Engineer: The target is a TIGR03067 domain-containing protein from Actinomycetes: MRRLTGRWRIVEMDLWDRDAIDLVEPGFIELAADGTGQFGFIAVRGWMDCRTIERDSRTAVGFSWDGDDEGDQVSGRGWAALAQDATLEGHLFIHRGDDSGFRAEPYDRADRREGR

The starting nanobody is: QGQLVESGGGLVQPGGSLRLSCADAGDDISSHIAAWYRQAPGKERELVARILPNGSTNYADFVKGRFTISRDNAKSTLYLQMNSLKPEDTAMYYCARVDGVGSSRLYWGQGTRVTVSA

Predicted complex (target, then binder):
């Protein structure tokens, strides 16, 4: 859990291009040590309830979330795991909607690259 | 139809102006987040500007006050006023809007070409 804690910059999703991800603000996922979190991409904003998943000593969480998509109430689930290169990878599901894999980098590192 | 149609592109000299329009025949663009994107040859598509239903706007850093996004809710039309055009603004310009609940997809137009050349 501790290694997943922090703000992550979403740099790739399977279903959406980078420019769509960042429509409203730079795409992100933020995980707190207390098992809460939040994310934003495109027009979707979610608030997360995270649970640690045991995976052969790998650092991972599963989560449910509820939130907003352009003012409409939405919800779903997903999971996130620390990859070998210290990036975050996972999958996000919108209830009765789309789902997509994602990859994220530590926000400070990704933000510096985009800052020029 | 739920199709976005851009117009207003063309050839202009550096320092010139163009006004791009995007008509949304299939939906009320005023109730969705809408945006202009551009793609120059050999480059990735990039966000130029977006506007929220409440009228709040945001612009890419390269715009530097030269472009203005707006819309006419009565005509379901999105605009991009482009002033002080530079050769690096040469690109295909696309309008887009969010596709509503559960999909969070963007509907895209076919694009209108802007060429800035002496």
């Amino acid at each position: 859990m501790r290694r997943l804690t922090g703000r992550w910059r979403i740099v790739e999703m399977d279903l959406w291009d980078r420019d769509a991800i960042d429509l409203v603000e730079p795409g992100f996922i933020e995980l707190a040590a207390d098992g809460t979190g939040q994310f934003g991409f495109i027009a979707v904003r979610g608030w997360m309830d995270c649970r640690t998943i045991e995976r052969d000593s790998r650092t991972a969480v599963g989560f449910s979330w509820d939130g907003d998509d352009e003012g409409d109430q939405v919800s779903g689930r997903g999971w996130a795991a620390l990859a070998q290169d210290a990036t975050l990878e996972g999958h996000l599901f919108i209830h009765r909607g789309d789902d997509s894999g994602f990859r994220a980098e530590p926000y400070d590192r990704a933000d510096r690259r985009e800052g020029r | 139809q739920g199709q976005l149609v851009e117009s207003g592109g063309g050839l202009v000299q550096p320092g010139g102006s163009l006004r791009l329009s995007c008509a949304d025949a299939g939906d009320d663009i005023s109730s969705h987040i809408a945006a202009w994107y551009r793609q120059a040859p050999g480059k990735e598509r990039e966000l130029v500007a977006r506007i929220l239903p409440n009228g709040s706007t945001n612009y890419a850093d390269f715009v530097k006050g030269r472009f203005t996004i707006s819309r006419d809710n009565a005509k379901s039309t999105l605009y991009l006023q482009m002033n002080s055009l530079k050769p690096e603004d040469t690109a295909m310009y696309y309008c887009a809007r969010v596709d509503g609940v559960g999909s969070s997809r963007l509907y895209w137009g076919q694009g209108t070409r802007v060429t800035v050349s002496a």

Analyst: All structures and binding effects here are model predictions, so experiments might show something different.

Engineer: Numbering sequentially along each chain, what does I33R in CDR1 do?

Analyst: The modelled interaction gets much weaker. Ile33 rests against the target's Leu23 and Glu70, and its backbone hydrogen-bonds to Glu70. The variant has no reliable placement, but arginine is probably too long and polar here, despite the nearby acid.

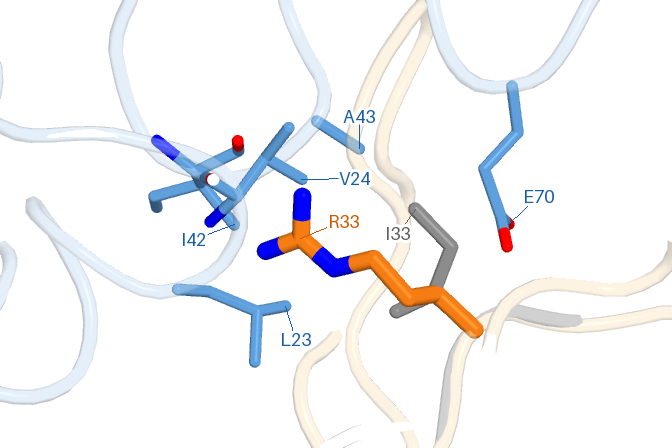
I33R near target Leu23 and Glu70, with the old side chain gray, the new one orange and target residues blue. The close-ups each come from a single predicted structure, whose polar contacts are dashed; the text goes by what most predictions agree on, which may be fewer bonds.

Engineer: What about R50Y in CDR2 with S103T in CDR3?

Analyst: Predicted binding is far weaker, with no dependable structure. Arg50 touches target Leu23 and hydrogen-bonds to the Val24 backbone, while Ser103 only grazes the target. Losing the arginine is the likelier cause, though the pair cannot establish that.

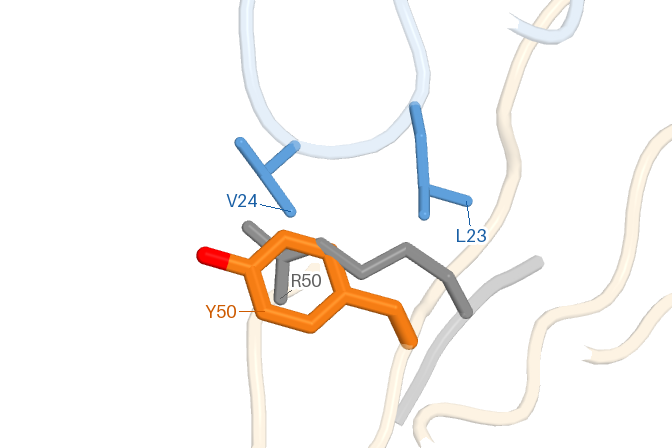
R50Y beside target Leu23 and Val24.

Engineer: And I33V with G replacing valine in CDR3, V101G?

Analyst: The modelled interaction gets stronger, and this variant becomes the template. Val33 keeps the isoleucine's contacts and adds target Val24. Gly101 trades packing against target Asp72 for a backbone hydrogen bond, plausibly a better match for an acid. Either mutation could be responsible.

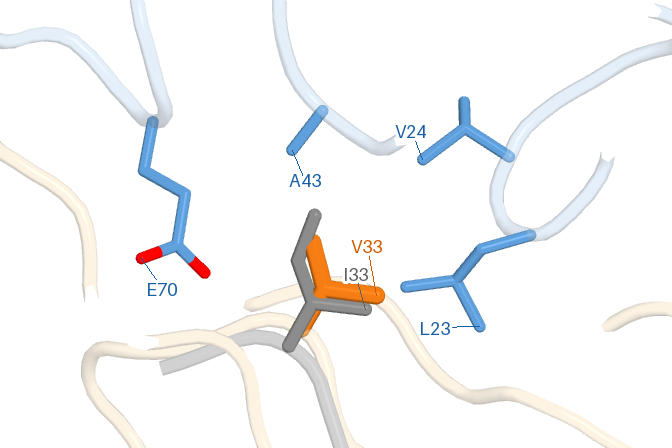
I33V among target Leu23, Val24, Ala43 and Glu70.

Engineer: How does L106W in CDR3 fare?

Analyst: It greatly weakens the modelled interaction. Leu106 sits against Ala20 in a target helix. The variant's contacts are uncertain, but tryptophan may be too bulky there.

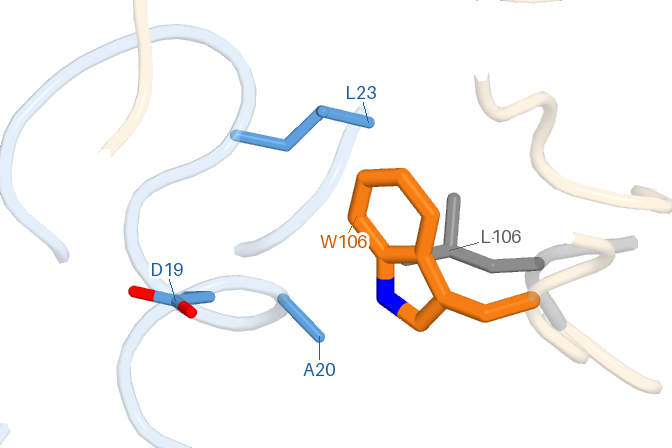
L106W near target Asp19, Ala20 and Leu23.

Engineer: What does R50F do alone?

Analyst: Predicted binding becomes much weaker, and no clear arrangement emerges. The template's Arg50 hydrogen-bonds to the backbone of target Leu23 and Val24. Phenylalanine cannot do that, suggesting that nonpolar contact alone is insufficient.

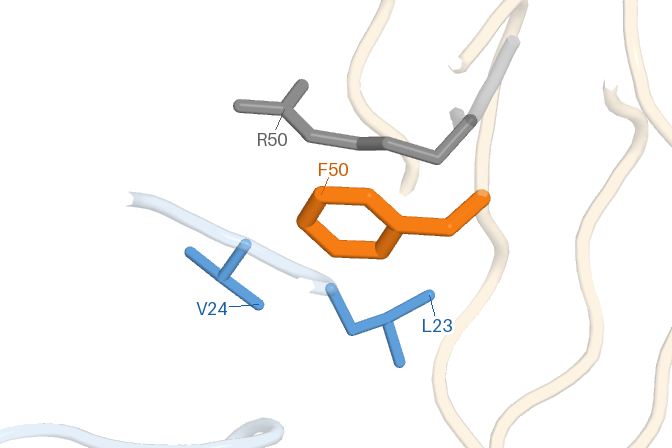
R50F beside target Leu23 and Val24.

Engineer: Suppose R50M comes with D99Y and R105Q in CDR3?

Analyst: The modelled interaction is far weaker, and the binder cannot be placed reliably. Methionine cannot make Arg50's hydrogen bonds, and glutamine cannot form Arg105's salt bridge to target Asp98. Binder Asp99 has no consistent contact, but any of these mutations could contribute.

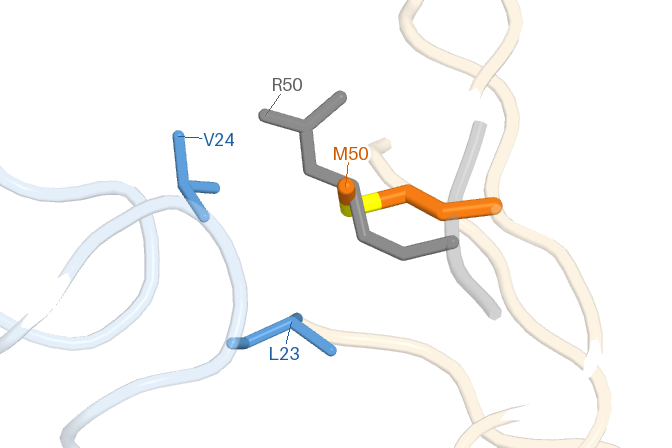
R50M beside target Leu23 and Val24.

Engineer: How about H32K in CDR1 with R105L?

Analyst: Together they weaken predicted binding. His32 touches and hydrogen-bonds to target Glu70, whereas Lys32 bonds to its backbone and forms a salt bridge with Asp72. Leu105 gives up the Asp98 salt bridge for a hydrophobic target patch including Trp16, Val44 and Ile94. Binder Arg45 also loses its bridge to Asp19, and Ser104 its bond to Trp16. These losses may outweigh the new contacts.

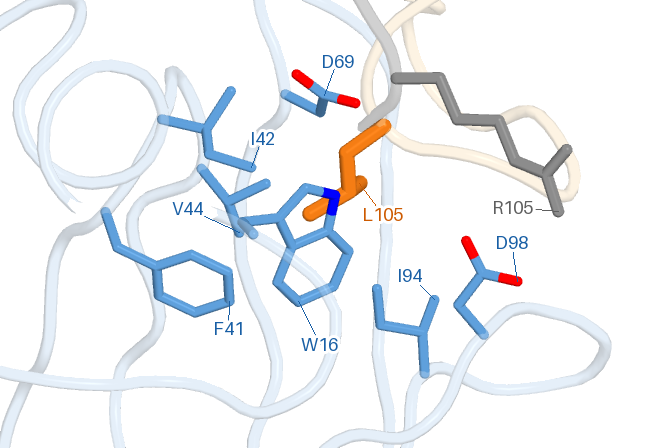
R105L with target Trp16, Phe41, Ile42, Val44, Ile94 and Asp98.

Engineer: What happens with S31G in CDR1?

Analyst: The modelled interaction is essentially unchanged, so the template keeps serine. Both residues only brush target Glu70, leaving little to gain or lose.

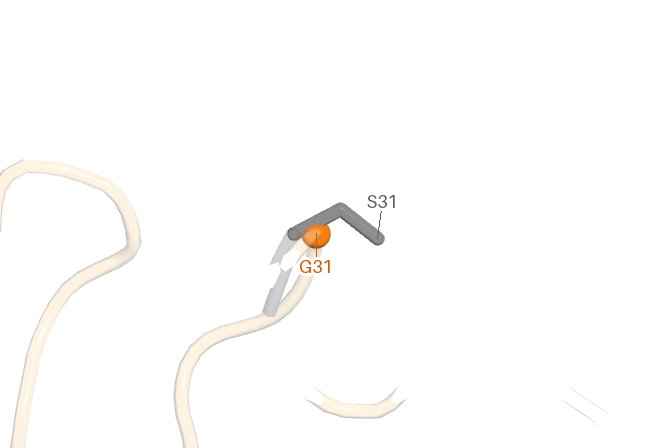
S31G, with no target residue close enough to draw.

Engineer: And S31L with G101T and S104T in CDR3?

Analyst: Predicted binding gets weaker. Leu31 remains peripheral, while Thr101 loses glycine's backbone bond to target Asp72. Thr104 keeps the contacts with target Trp16 but switches its side-chain hydrogen bond from Asp69 to Asp98. Branched threonines may constrain the loop unfavorably, though no mutation is isolated.

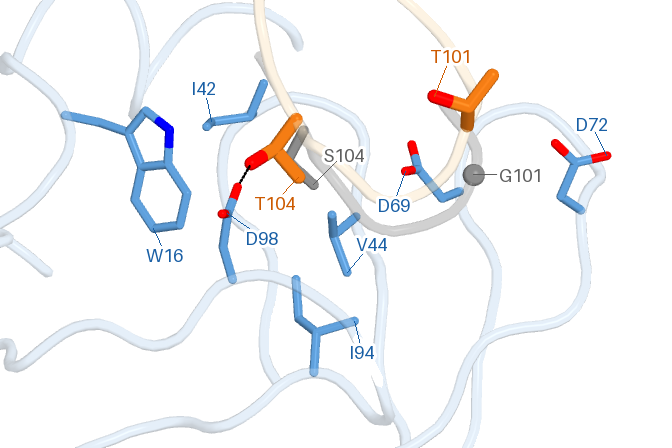
S104T and G101T near target Trp16, Asp69, Asp72 and Asp98.

Engineer: What about P53I in CDR2 with G102R and S103F in CDR3?

Analyst: They strengthen the modelled interaction, and all three enter the template. Ile53 reaches target Glu70, where proline has no lasting contact. Arg102 exchanges glycine's bond to target Asp69 for a backbone-to-backbone bond with Asp98, and lies against Ile94 and Arg96 despite the latter's like charge. Phe103 covers target Gly97 and Asp98, where serine makes only glancing contact. The broader packing probably helps, but the credit cannot be divided.

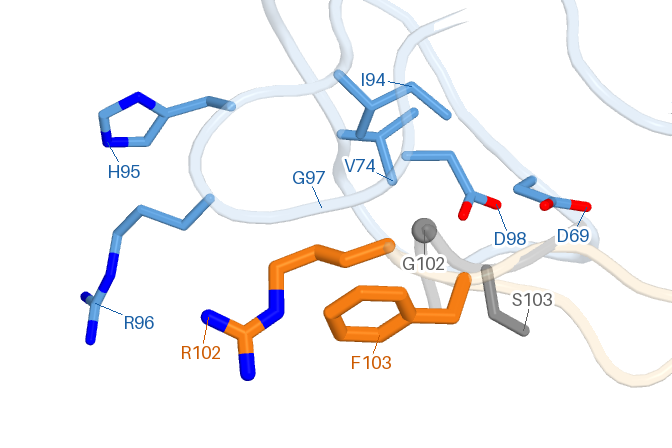
G102R and S103F with target Ile94, Arg96, Gly97 and Asp98.

Engineer: What does G101S do on that template?

Analyst: Predicted binding stays about level, and glycine is retained. Gly101's backbone bond, now to target Asp69, disappears, as does binder Arg102's contact with Ile94. Arg102 also loses its like-charge approach to target Arg96, which might compensate.

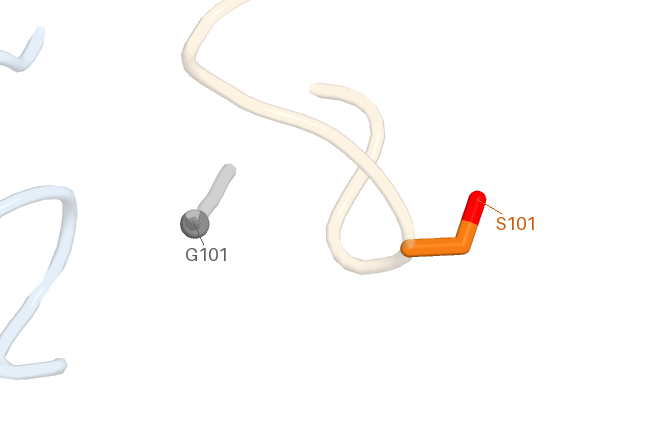
G101S, with no target residue close enough to draw.

Engineer: How do S104G, R105E and L106V fare together?

Analyst: The modelled interaction gets much weaker, without a trustworthy structure. Glycine removes the hydroxyl that bonds to target Asp69, glutamate may repel Asp98, and valine shortens the side chain meeting Ala20. Each is a plausible cause.

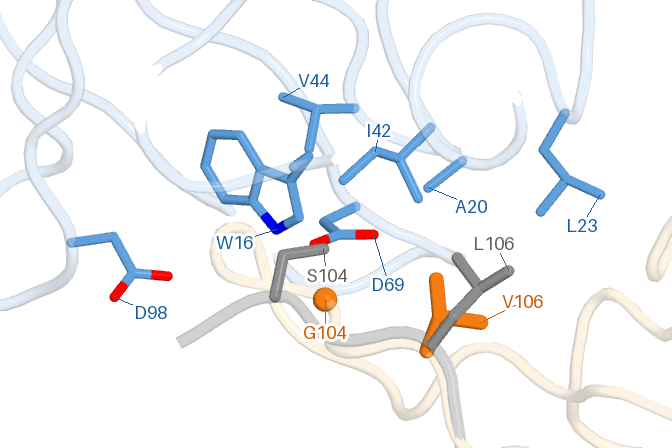
S104G and L106V near target Trp16, Ala20 and Asp69.

Engineer: And V98P with F103S, both in CDR3?

Analyst: That pair weakens predicted binding. Binder Val98 contacts target Ile42, Ala43 and Glu70; proline keeps only Glu70 and adds Leu23. Ser103 replaces the ring's packing with a hydrogen bond to target Asp98. Backbone bonds from binder Gly100, Gly101 and Ser104 are also lost, suggesting a shifted loop.

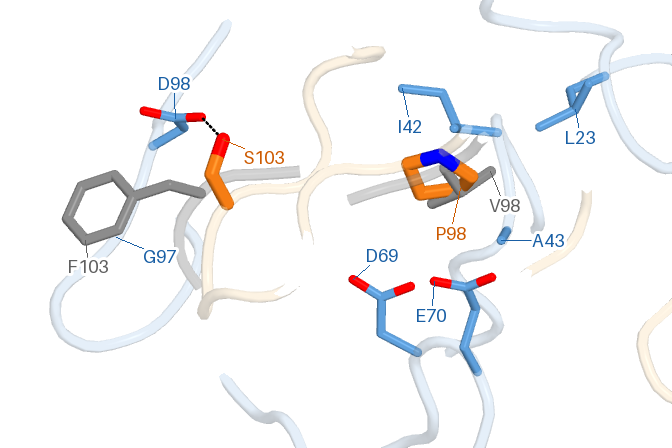
V98P and F103S with target Ile42, Ala43, Glu70 and Asp98.

Engineer: What comes of R102E with S104F?

Analyst: A far weaker modelled interaction, with uncertain geometry. Glutamate would put negative charge near target Asp98, the partner of Arg102's backbone. Phenylalanine loses serine's bond to target Asp69 and may crowd Trp16. Either could explain it.

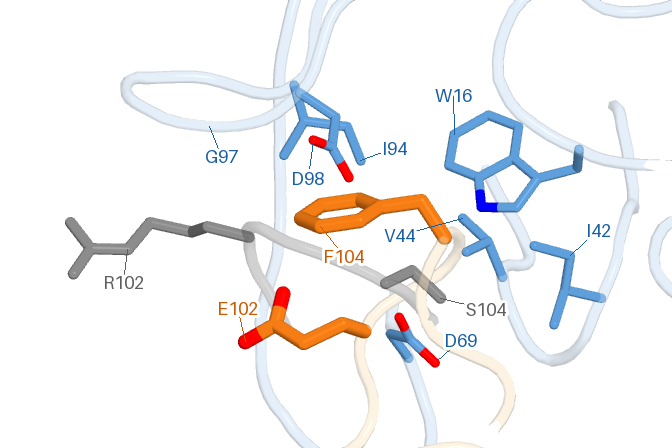
S104F and R102E near target Trp16, Asp69, Ile94 and Asp98.

Engineer: What about L106E?

Analyst: Predicted binding weakens sharply, leaving no convincing placement. A charge replaces leucine's nonpolar contact with target Ala20, next to acidic Asp19. Taken with the tryptophan result, this suggests that both size and hydrophobicity matter.

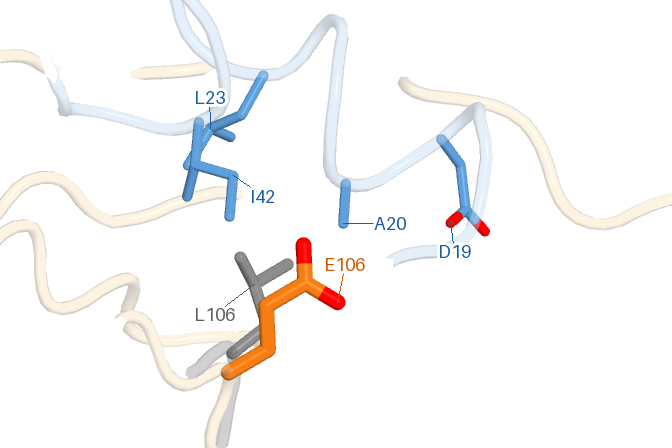
L106E near target Asp19, Ala20 and Leu23.

Engineer: And V33Y, V98N and F103Y together?

Analyst: The modelled interaction is much weaker, and the new contacts are unresolved. Tyr33 may be too large beside target Leu23, and Asn98 too polar for Ile42 and Ala43. The added hydroxyl at binder position 103 cannot be judged separately.

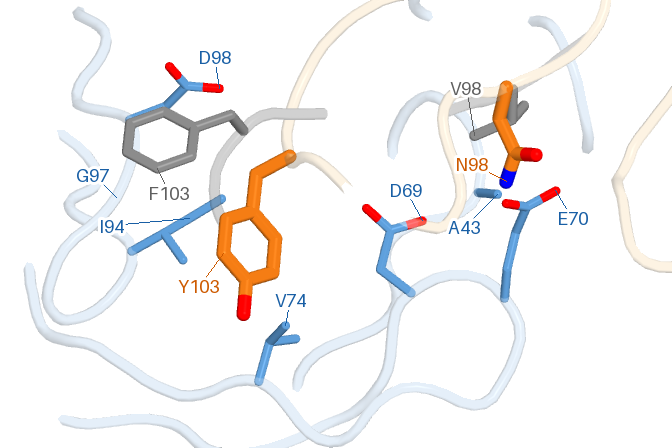
F103Y and V98N near target Ala43, Glu70, Gly97 and Asp98.

Engineer: What does S104P do?

Analyst: The modelled interaction gets stronger, making this the template. Proline gives up serine's hydrogen bonds to target Asp69 and Asp98, keeps the backbone bond to Trp16, and nestles against Trp16, Val44 and Ile94. Its compact ring seems to suit that hydrophobic patch and may steady the loop, while binder Arg105 keeps its salt bridge.

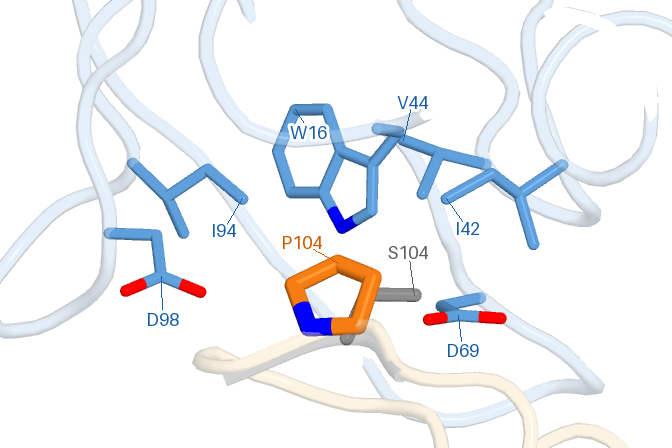
S104P among target Trp16, Val44, Asp69 and Ile94.

Engineer: Which design is best overall?

Analyst: The one carrying I33V, P53I, V101G, G102R, S103F and S104P. Its predicted interaction is much stronger than the starting nanobody's, with moderate confidence in the interface: QGQLVESGGGLVQPGGSLRLSCADAGDDISSHVAAWYRQAPGKERELVARILINGSTNYADFVKGRFTISRDNAKSTLYLQMNSLKPEDTAMYYCARVDGGRFPRLYWGQGTRVTVSA

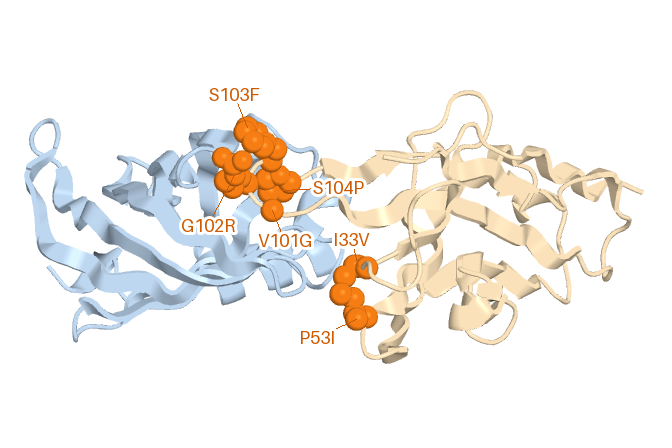
The final complex, with the target pale blue, the binder pale orange and side chains that differ from the start as orange spheres.

Engineer: What does this target want from a binder?

Analyst: The predictions favor modestly sized nonpolar side chains on its hydrophobic spots: binder Val33 at target Leu23, Val98 at Ile42 and Ala43, Pro104 at Trp16, Val44 and Ile94, and Leu106 at Ala20. Binder Ile53, Arg102 and Phe103 extend the packing and are favored as a group.

Polar partners complete the modelled interface: binder Arg50 bonds to the backbone of target Leu23 and Val24, His32 to Glu70 and Arg105 to Asp98, while framework Tyr37 and Arg45 engage Asp19. Small residues suit binder position 101, and position 31 tolerates glycine.

The predictions most clearly disfavor arginine at binder position 33, phenylalanine at 50, and tryptophan or glutamate at 106. Combined mutations also caution, less certainly, against acids at 102 or 105, a bulky ring at 104, and replacing Val98 or Arg105.